# Editing a nanobody against a cupin protein

The target was a cupin domain-containing protein from Negativicutes, possibly just one domain of it. Its binding site spanned strands, loops and a helical stretch.

Target sequence: MIKRAGTFNEEIRPNMLGGKGEVKLMHLMEGGEFQGKGRLFSINTIKPGCSIGSHQHKGDVEAYYVLKGEATYYDNGERTILKPGDMAFTDNMQSHGIENEGTEDVEVLALILYA

Starting nanobody: EVQLVESGGGLVQPGGSLRLSCAASGFTLDSDDIIHWVRRAPGKGEELVARLIPLIGNTYYADSVKGRFTISADISKNTAYLQMNSLRVEDTAVYYCARIDLYLASGYYDDDDYHWGQGTLVTVSS

Structure prediction before any mutation:
């Protein structure tokens, strides 16, 4: 099966996980396509001033791969900057958050797998 | 109404065993559900204790309970279980079961996306 550009389900999450503003999720995979092994494969768009709040992964893991923009990233509370081509991995029981403190959109490819 | 009701909690001595039950009513548990057991000790945050994905037989256990606790489900009885062996004082908590559909389209789940039980208290004390 091929999914063409412009056909993906999009979702806008206000105050996502306690964050600021809105985050848009474009779901690349949904439902049974994960075969019970994951729950997210999306492109998340974070506009200037918006964020995904810091949260702990419990029984799963998450990867962010930066496609566009520069993101402020919190790795168990430790602040760093992610640039296009960087990847952050949050293991089970670890916490992370991501914020756009810049002036251009941040886009990340996000993957959540069950541990 | 859609409900999850936990039972089987109580007072037990260190080293003892309890079996918690989570009975579903108003809907049918099936292999497409993800079943969680979560605990909250006094003054502490929530801890995911165990998770079962029946479709693929996948289980997850917190390191603090690995080897001592077993999650299971009996779909014919519409009930999930947490078998707790070799209990310790630090296992004292209110235990909640929670259920979410495996095929929910949104991959970021809020607490509002789950069906929660009201909890059952487990006290491990001499």
């Amino acid at each position: 099966m091929i999914k063409r550009a412009g056909t993906f389900n999009e979702e806008i999450r206000p105050n996502m996980l306690g964050g600021k503003g809105e985050v848009k999720l474009m779901h690349l995979m949904e439902g049974g396509e994960f075969q019970g092994k994951g729950r997210l494969f999306s492109i998340n768009t974070i506009k200037p001033g918006c964020s995904i709040g810091s949260h702990q992964h419990k029984g799963d893991v998450e990867a962010y791969y930066v496609l566009k923009g520069e993101a402020t990233y919190y790795d168990n509370g430790e602040r760093t900057i992610l640039k296009p081509g960087d990847m952050a991995f949050t293991d089970n029981m670890q916490s992370h958050g991501i914020e756009n403190e810049g002036t251009e959109d941040v886009e990340v490819l996000a993957l959540i797998l069950y541990a | 109404e859609v409900q999850l009701v936990e039972s089987g909690g109580g007072l037990v001595q260190p080293g003892g065993s309890l079996r918690l039950s989570c009975a579903a009513s108003g809907f049918t548990l099936d292999s497409d559900d993800i079943i969680h057991w979560v605990r909250r000790a006094p003054g502490k945050g929530e801890e995911l204790v165990a998770r079962l994905i029946p479709l693929i037989g996948n289980t997850y256990y917190a390191d603090s309970v690995k080897g001592r606790f077993t999650i299971s489900a009996d779909i014919s009885k519409n009930t999930a279980y947490l078998q707790m062996n070799s209990l310790r004082v630090e296992d004292t908590a209110v235990y909640y079961c929670a259920r979410i559909d495996l095929y929910l389209a949104s991959g970021y789940y809020d607490d509002d996306d789950y069906h929660w039980g009201q909890g059952t208290l487990v006290t491990v004390s001499s």

All structures and binding effects here were computed, not measured. Numbering runs sequentially along each chain, without an antibody scheme. A script made each variant by editing the best nanobody so far, called the baseline.

## 1. p.Asn58Phe + p.Tyr103Phe

The verdict on p.Asn58Phe + p.Tyr103Phe: a predicted impairment. The binder's Asn58, in CDR2, had grazed target Ala115, while its Tyr103, in CDR3, rested on target Gly31 and Gly32. The variant could not be placed reliably, so neither the added ring nor the lost hydroxyl could be singled out.

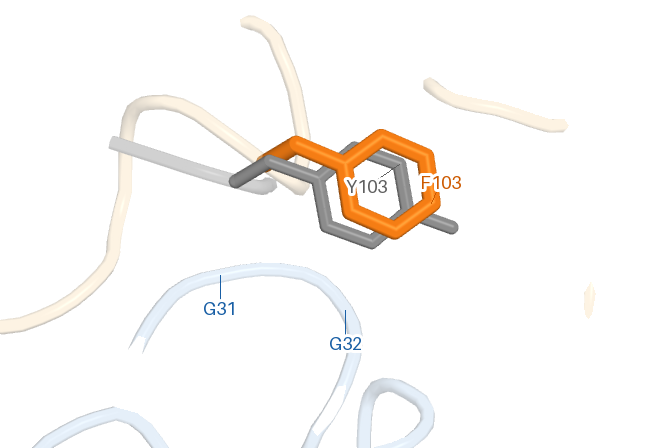
The p.Tyr103Phe edit beside target Gly31 and Gly32, with the old side chain gray, the new one orange and target residues blue. In every panel, a dashed line is a polar contact in that particular model; the description keeps to bonds found in a majority of the models.

## 2. p.Ile34Val + p.Pro54Ile

The thing to know about p.Ile34Val + p.Pro54Ile is that it strengthened predicted binding. Shortening CDR1 residue 34 removed its contact with target Tyr114, which the binder's Leu102 now met. CDR2 residue 54 made no lasting contact before or after. The loops may have settled differently, and both edits entered the baseline.

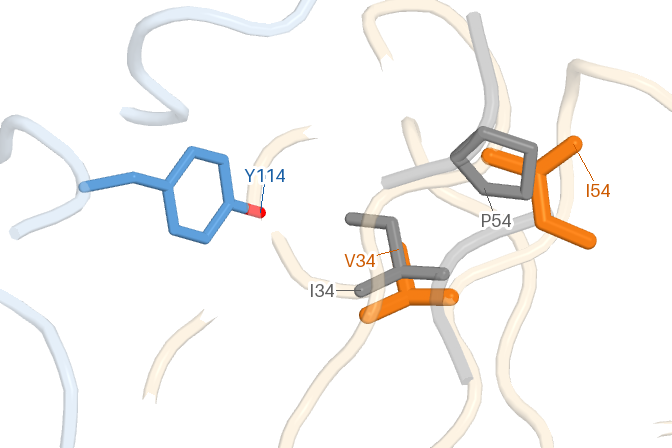
The p.Ile34Val + p.Pro54Ile edits with target Tyr114.

## 3. p.Tyr103Gly + p.Tyr108Glu

Once p.Tyr103Gly + p.Tyr108Glu was introduced, the modelled interaction weakened sharply. CDR3 lost the rings that had lain against target Gly31 and Gly32 (from position 103) and Leu17 (from 108), and no dependable pose emerged. Glycine and charged glutamate were plausibly poor substitutes for aromatic surface.

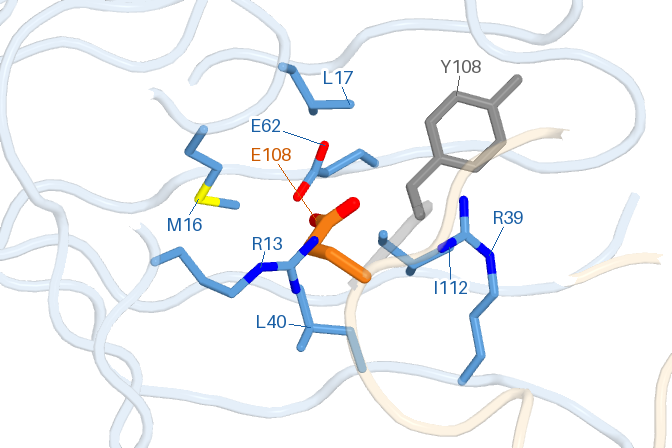
The p.Tyr108Glu edit near target Met16, Leu17 and Glu62.

## 4. p.Ile53Met + p.Ser106Phe

Predicted binding by the p.Ile53Met + p.Ser106Phe variant trailed that of the baseline. In CDR2, Met53 kept isoleucine's contact with target Tyr114 and added Gly36. In CDR3, Phe106 leaned on target Gly31 but gave up serine's hydrogen bond to the target's Arg39 backbone. The added packing perhaps failed to repay that loss.

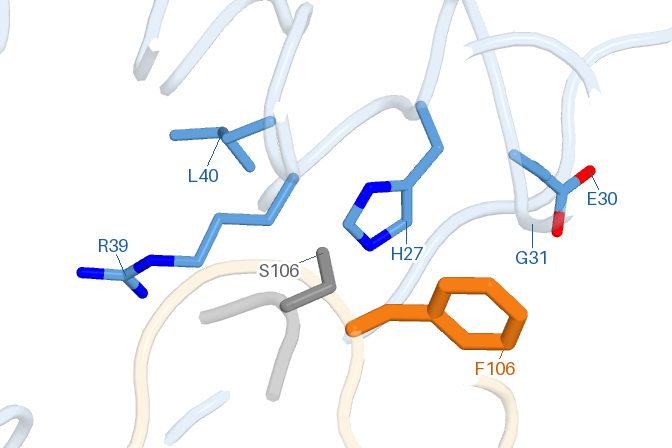
The p.Ser106Phe edit near target Gly31 and Arg39.

## 5. p.Ile56Val + p.Leu102Trp

For p.Ile56Val + p.Leu102Trp, the prediction was impaired binding. The binder's Ile56 and Leu102 had both sat against target Gly36, with Leu102 also reaching target Tyr114. The variant's placement was uncertain. Valine may have been too short, or tryptophan too bulky.

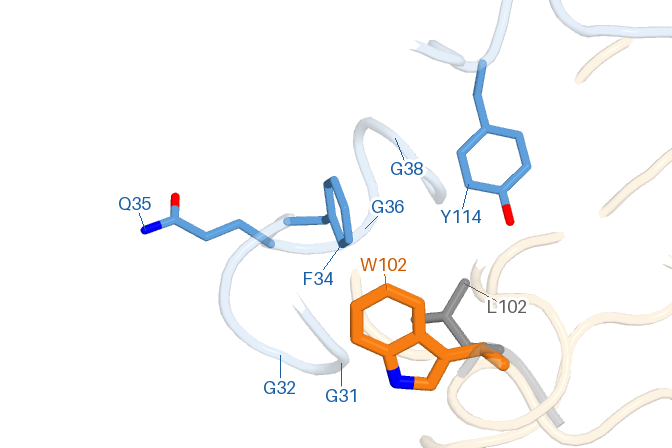
The p.Leu102Trp edit near target Gly36 and Tyr114.

## 6. p.Arg51Leu + p.Gly107Trp

The main point about p.Arg51Leu + p.Gly107Trp is that it greatly weakened computed binding. CDR2's Arg51 had hydrogen-bonded to the target backbone at Gly59 and Ala115 and pressed against Tyr114. CDR3's Gly107 had skimmed target Arg39 and Leu40. No convincing complex emerged, perhaps because leucine's side chain cannot donate hydrogen bonds, or because tryptophan crowded the loop.

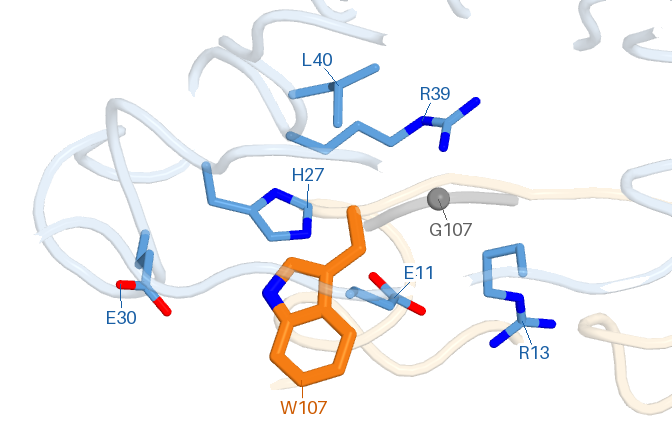
The p.Gly107Trp edit near target Arg39 and Leu40.

## 7. p.Tyr108Gln

With p.Tyr108Gln in place, the predicted interaction weakened. The tyrosine had rested on target Leu17, whereas the glutamine variant found no reliable position. This lone edit suggested that a flexible polar side chain could not replace the ring against a hydrophobic partner.

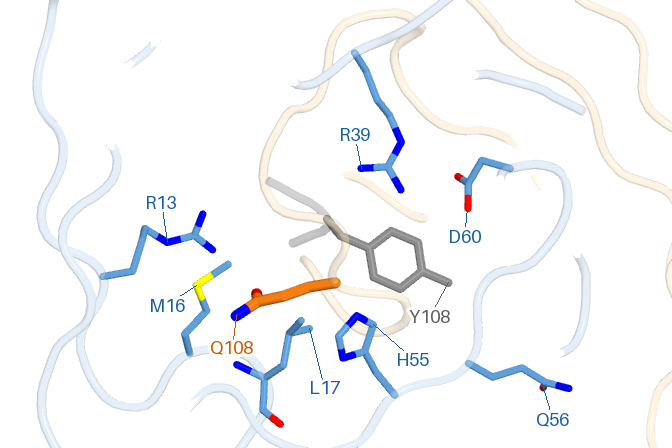
The p.Tyr108Gln edit near target Met16 and Leu17.

## 8. p.Asn58Met

Modelled binding by the p.Asn58Met variant resembled that of the baseline. Asparagine had only brushed target Ala115. Methionine reached target Tyr114, but the binder's Leu102 lost its contact with that ring. The trade apparently evened out, and the edit was not kept.

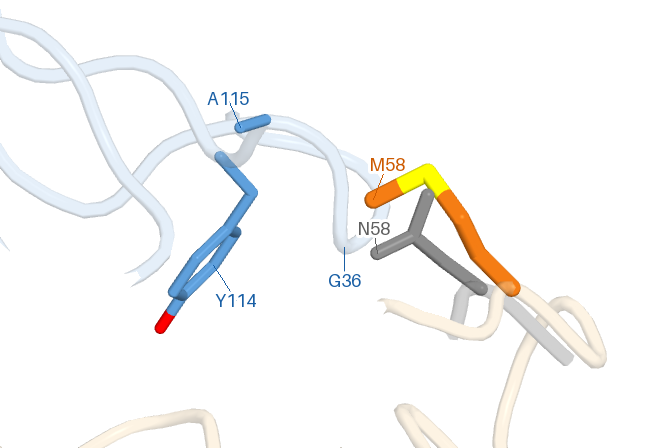
The p.Asn58Met edit near target Gly36, Tyr114 and Ala115.

## 9. p.Leu104Pro

The verdict on p.Leu104Pro: a large predicted improvement. Leucine had made no lasting contact, but proline settled against target Arg39. Its CDR3 neighbours gained too: Leu102 formed a backbone hydrogen bond with target Tyr114, while Tyr103 met target Phe34 and hydrogen-bonded to the target's Gly36 backbone. The binder's Arg51 stopped touching target Tyr114.

Proline restricts backbone motion, so it may have held CDR3 in a shape suited to the site. The edit joined the baseline.

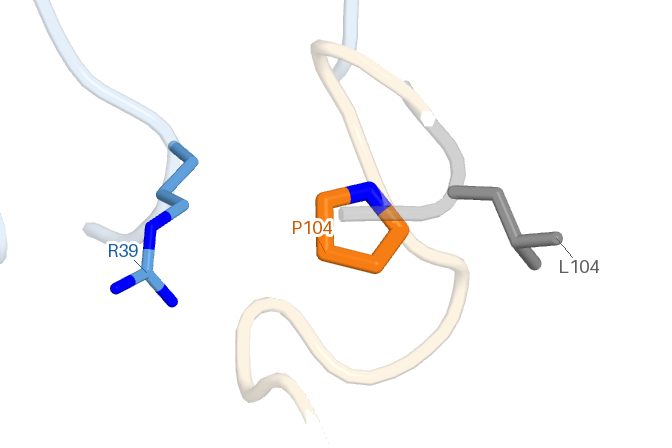
The p.Leu104Pro edit beside target Arg39.

## 10. p.Arg51Glu + p.Ile56Leu

The thing to know about p.Arg51Glu + p.Ile56Leu is that it severely weakened predicted binding. The binder's Leu56 still met target Gly36, but Glu51 only grazed target Gly59 and Tyr114, losing arginine's bonds to the Gly59 and Ala115 backbone. Binder Tyr60 also lost its packing against target Asn92. Charged glutamate cannot donate hydrogen bonds to backbone carbonyls, a plausible cause that this pair did not isolate.

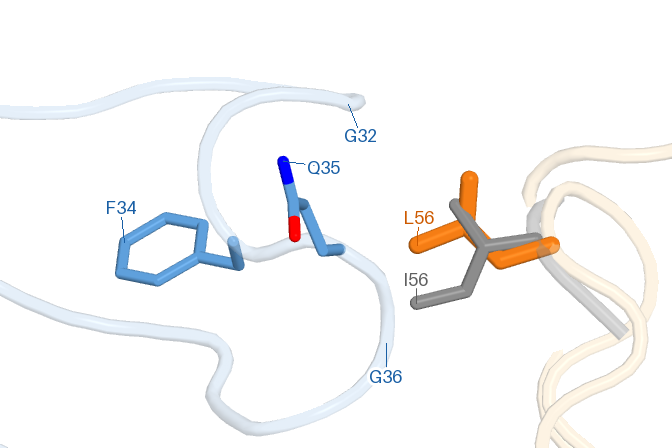
The p.Ile56Leu edit near target Gln35 and Gly36, with the old binder laid onto the new pose.

## 11. p.Ala105Gly + p.Tyr108Pro

Once p.Ala105Gly + p.Tyr108Pro was introduced, computed binding fell steeply. The binder's Ala105 had only skimmed target Glu11 and His27. Its Tyr108, however, had nestled among target Met16, Leu17, Leu25, Leu40, Glu62 and Ile112, hydrogen-bonding to Asn44, Glu62 and Tyr64. The variant had no trustworthy pose. Proline presumably could not fill that pocket, and either edit might have disturbed the loop.

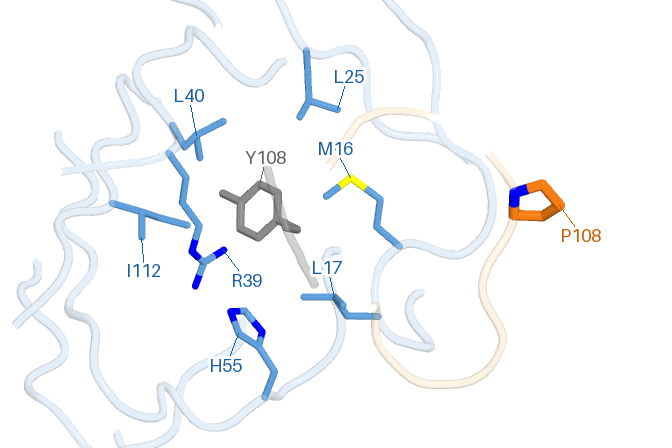
The p.Tyr108Pro edit near target Leu17, Leu40 and Ile112, with the variant laid onto the earlier design's pose.

## 12. p.Asp32Glu + p.Ile100Ser

Predicted binding by the p.Asp32Glu + p.Ile100Ser variant surpassed that of the baseline. Neither position, in CDR1 and CDR3 respectively, consistently touched the target before or after, so contacts did not explain the gain. Both edits were carried forward.

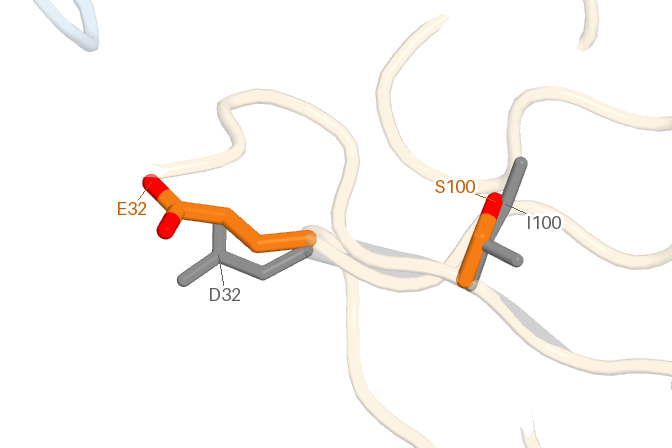
The p.Asp32Glu + p.Ile100Ser edits, with no target residue close enough to draw.

## 13. p.Ile53Tyr + p.Pro104Gln

For p.Ile53Tyr + p.Pro104Gln, the prediction was a major impairment. The binder's Ile53 had lain against target Tyr114, and its Pro104 against target Arg39. The variant could not be positioned with confidence. Losing proline may have loosened CDR3, though the larger tyrosine could also have interfered.

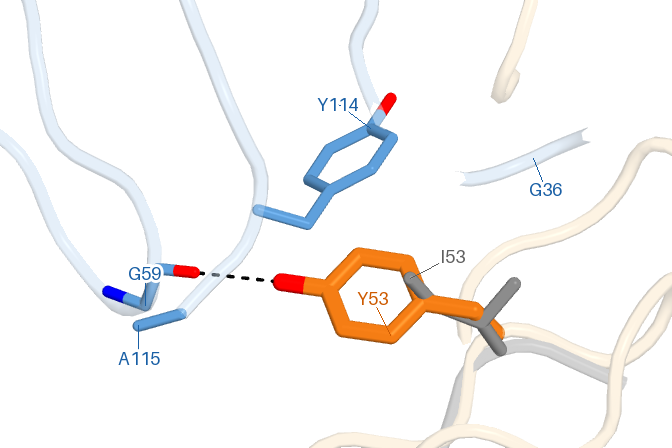
The p.Ile53Tyr edit near target Gly36 and Tyr114.

## 14. p.Leu55Ser + p.Tyr109Thr

The upshot of p.Leu55Ser + p.Tyr109Thr was a weaker modelled interaction. CDR2 residue 55 lost its faint touch on target Gln35 and Gly36. In CDR3, Tyr109 had leaned on target Arg39 and hydrogen-bonded to target Tyr114, whereas threonine merely brushed target Leu17 and Arg39. It probably lacked the reach, although either edit could have contributed.

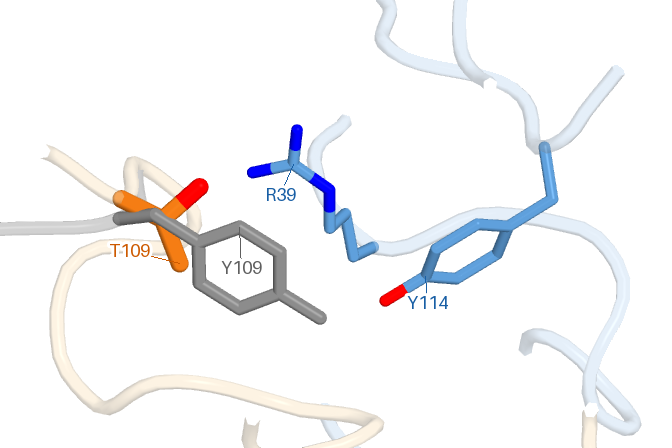
The p.Tyr109Thr edit beside target Arg39 and Tyr114.

## 15. p.Tyr103Ser

Once p.Tyr103Ser was introduced, the predicted interaction weakened greatly. Tyrosine had covered target Gly31, Gly32, Phe34 and Gly36, hydrogen-bonding to the Gly36 backbone. Serine reached only Gly31, bonding to its backbone, and binder Ile56 lost contact with target Gly36. Glycines leave the main chain exposed, which likely suited a broad, flat ring better than a small polar group.

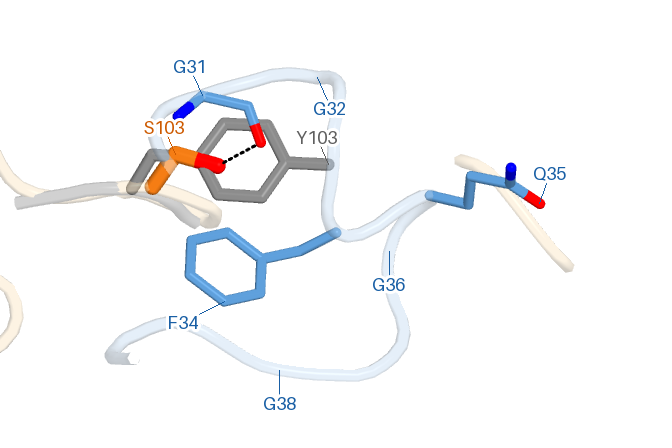
The p.Tyr103Ser edit near target Gly31, Gly32, Phe34 and Gly36.

## The resulting design

Variant 12 was the best overall, carrying p.Asp32Glu + p.Ile34Val + p.Pro54Ile + p.Ile100Ser + p.Leu104Pro. Its predicted binding far exceeded the starting design's, and its interface was modelled with confidence.

Final sequence: EVQLVESGGGLVQPGGSLRLSCAASGFTLDSEDVIHWVRRAPGKGEELVARLIILIGNTYYADSVKGRFTISADISKNTAYLQMNSLRVEDTAVYYCARSDLYPASGYYDDDDYHWGQGTLVTVSS

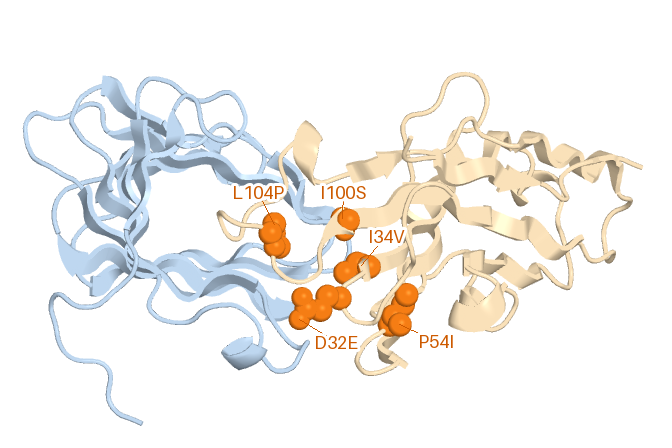
The final complex, with the target pale blue, the binder pale orange and side chains that differ from the start as orange spheres.

## What this target wants

The predictions favored an interface led by CDR3 tyrosines: Tyr103 across the target's glycine-rich stretch, Tyr108 in a hydrophobic pocket with polar partners and, less certainly, Tyr109 against target Arg39 and Tyr114. They also favored proline at binder position 104, probably for loop shape.

In CDR2, the preferred design kept Arg51 as a hydrogen-bond donor to the target backbone. Medium-sized aliphatic side chains at binder positions 53, 56 and 102 covered target Gly36 and Tyr114, though the evidence for all these positions came from paired edits.

The predictions argued against small or non-aromatic replacements for the binder's Tyr103 and Tyr108. More tentatively, they discouraged removing its Arg51 or adding bulky rings at its positions 53, 102, 106 and 107.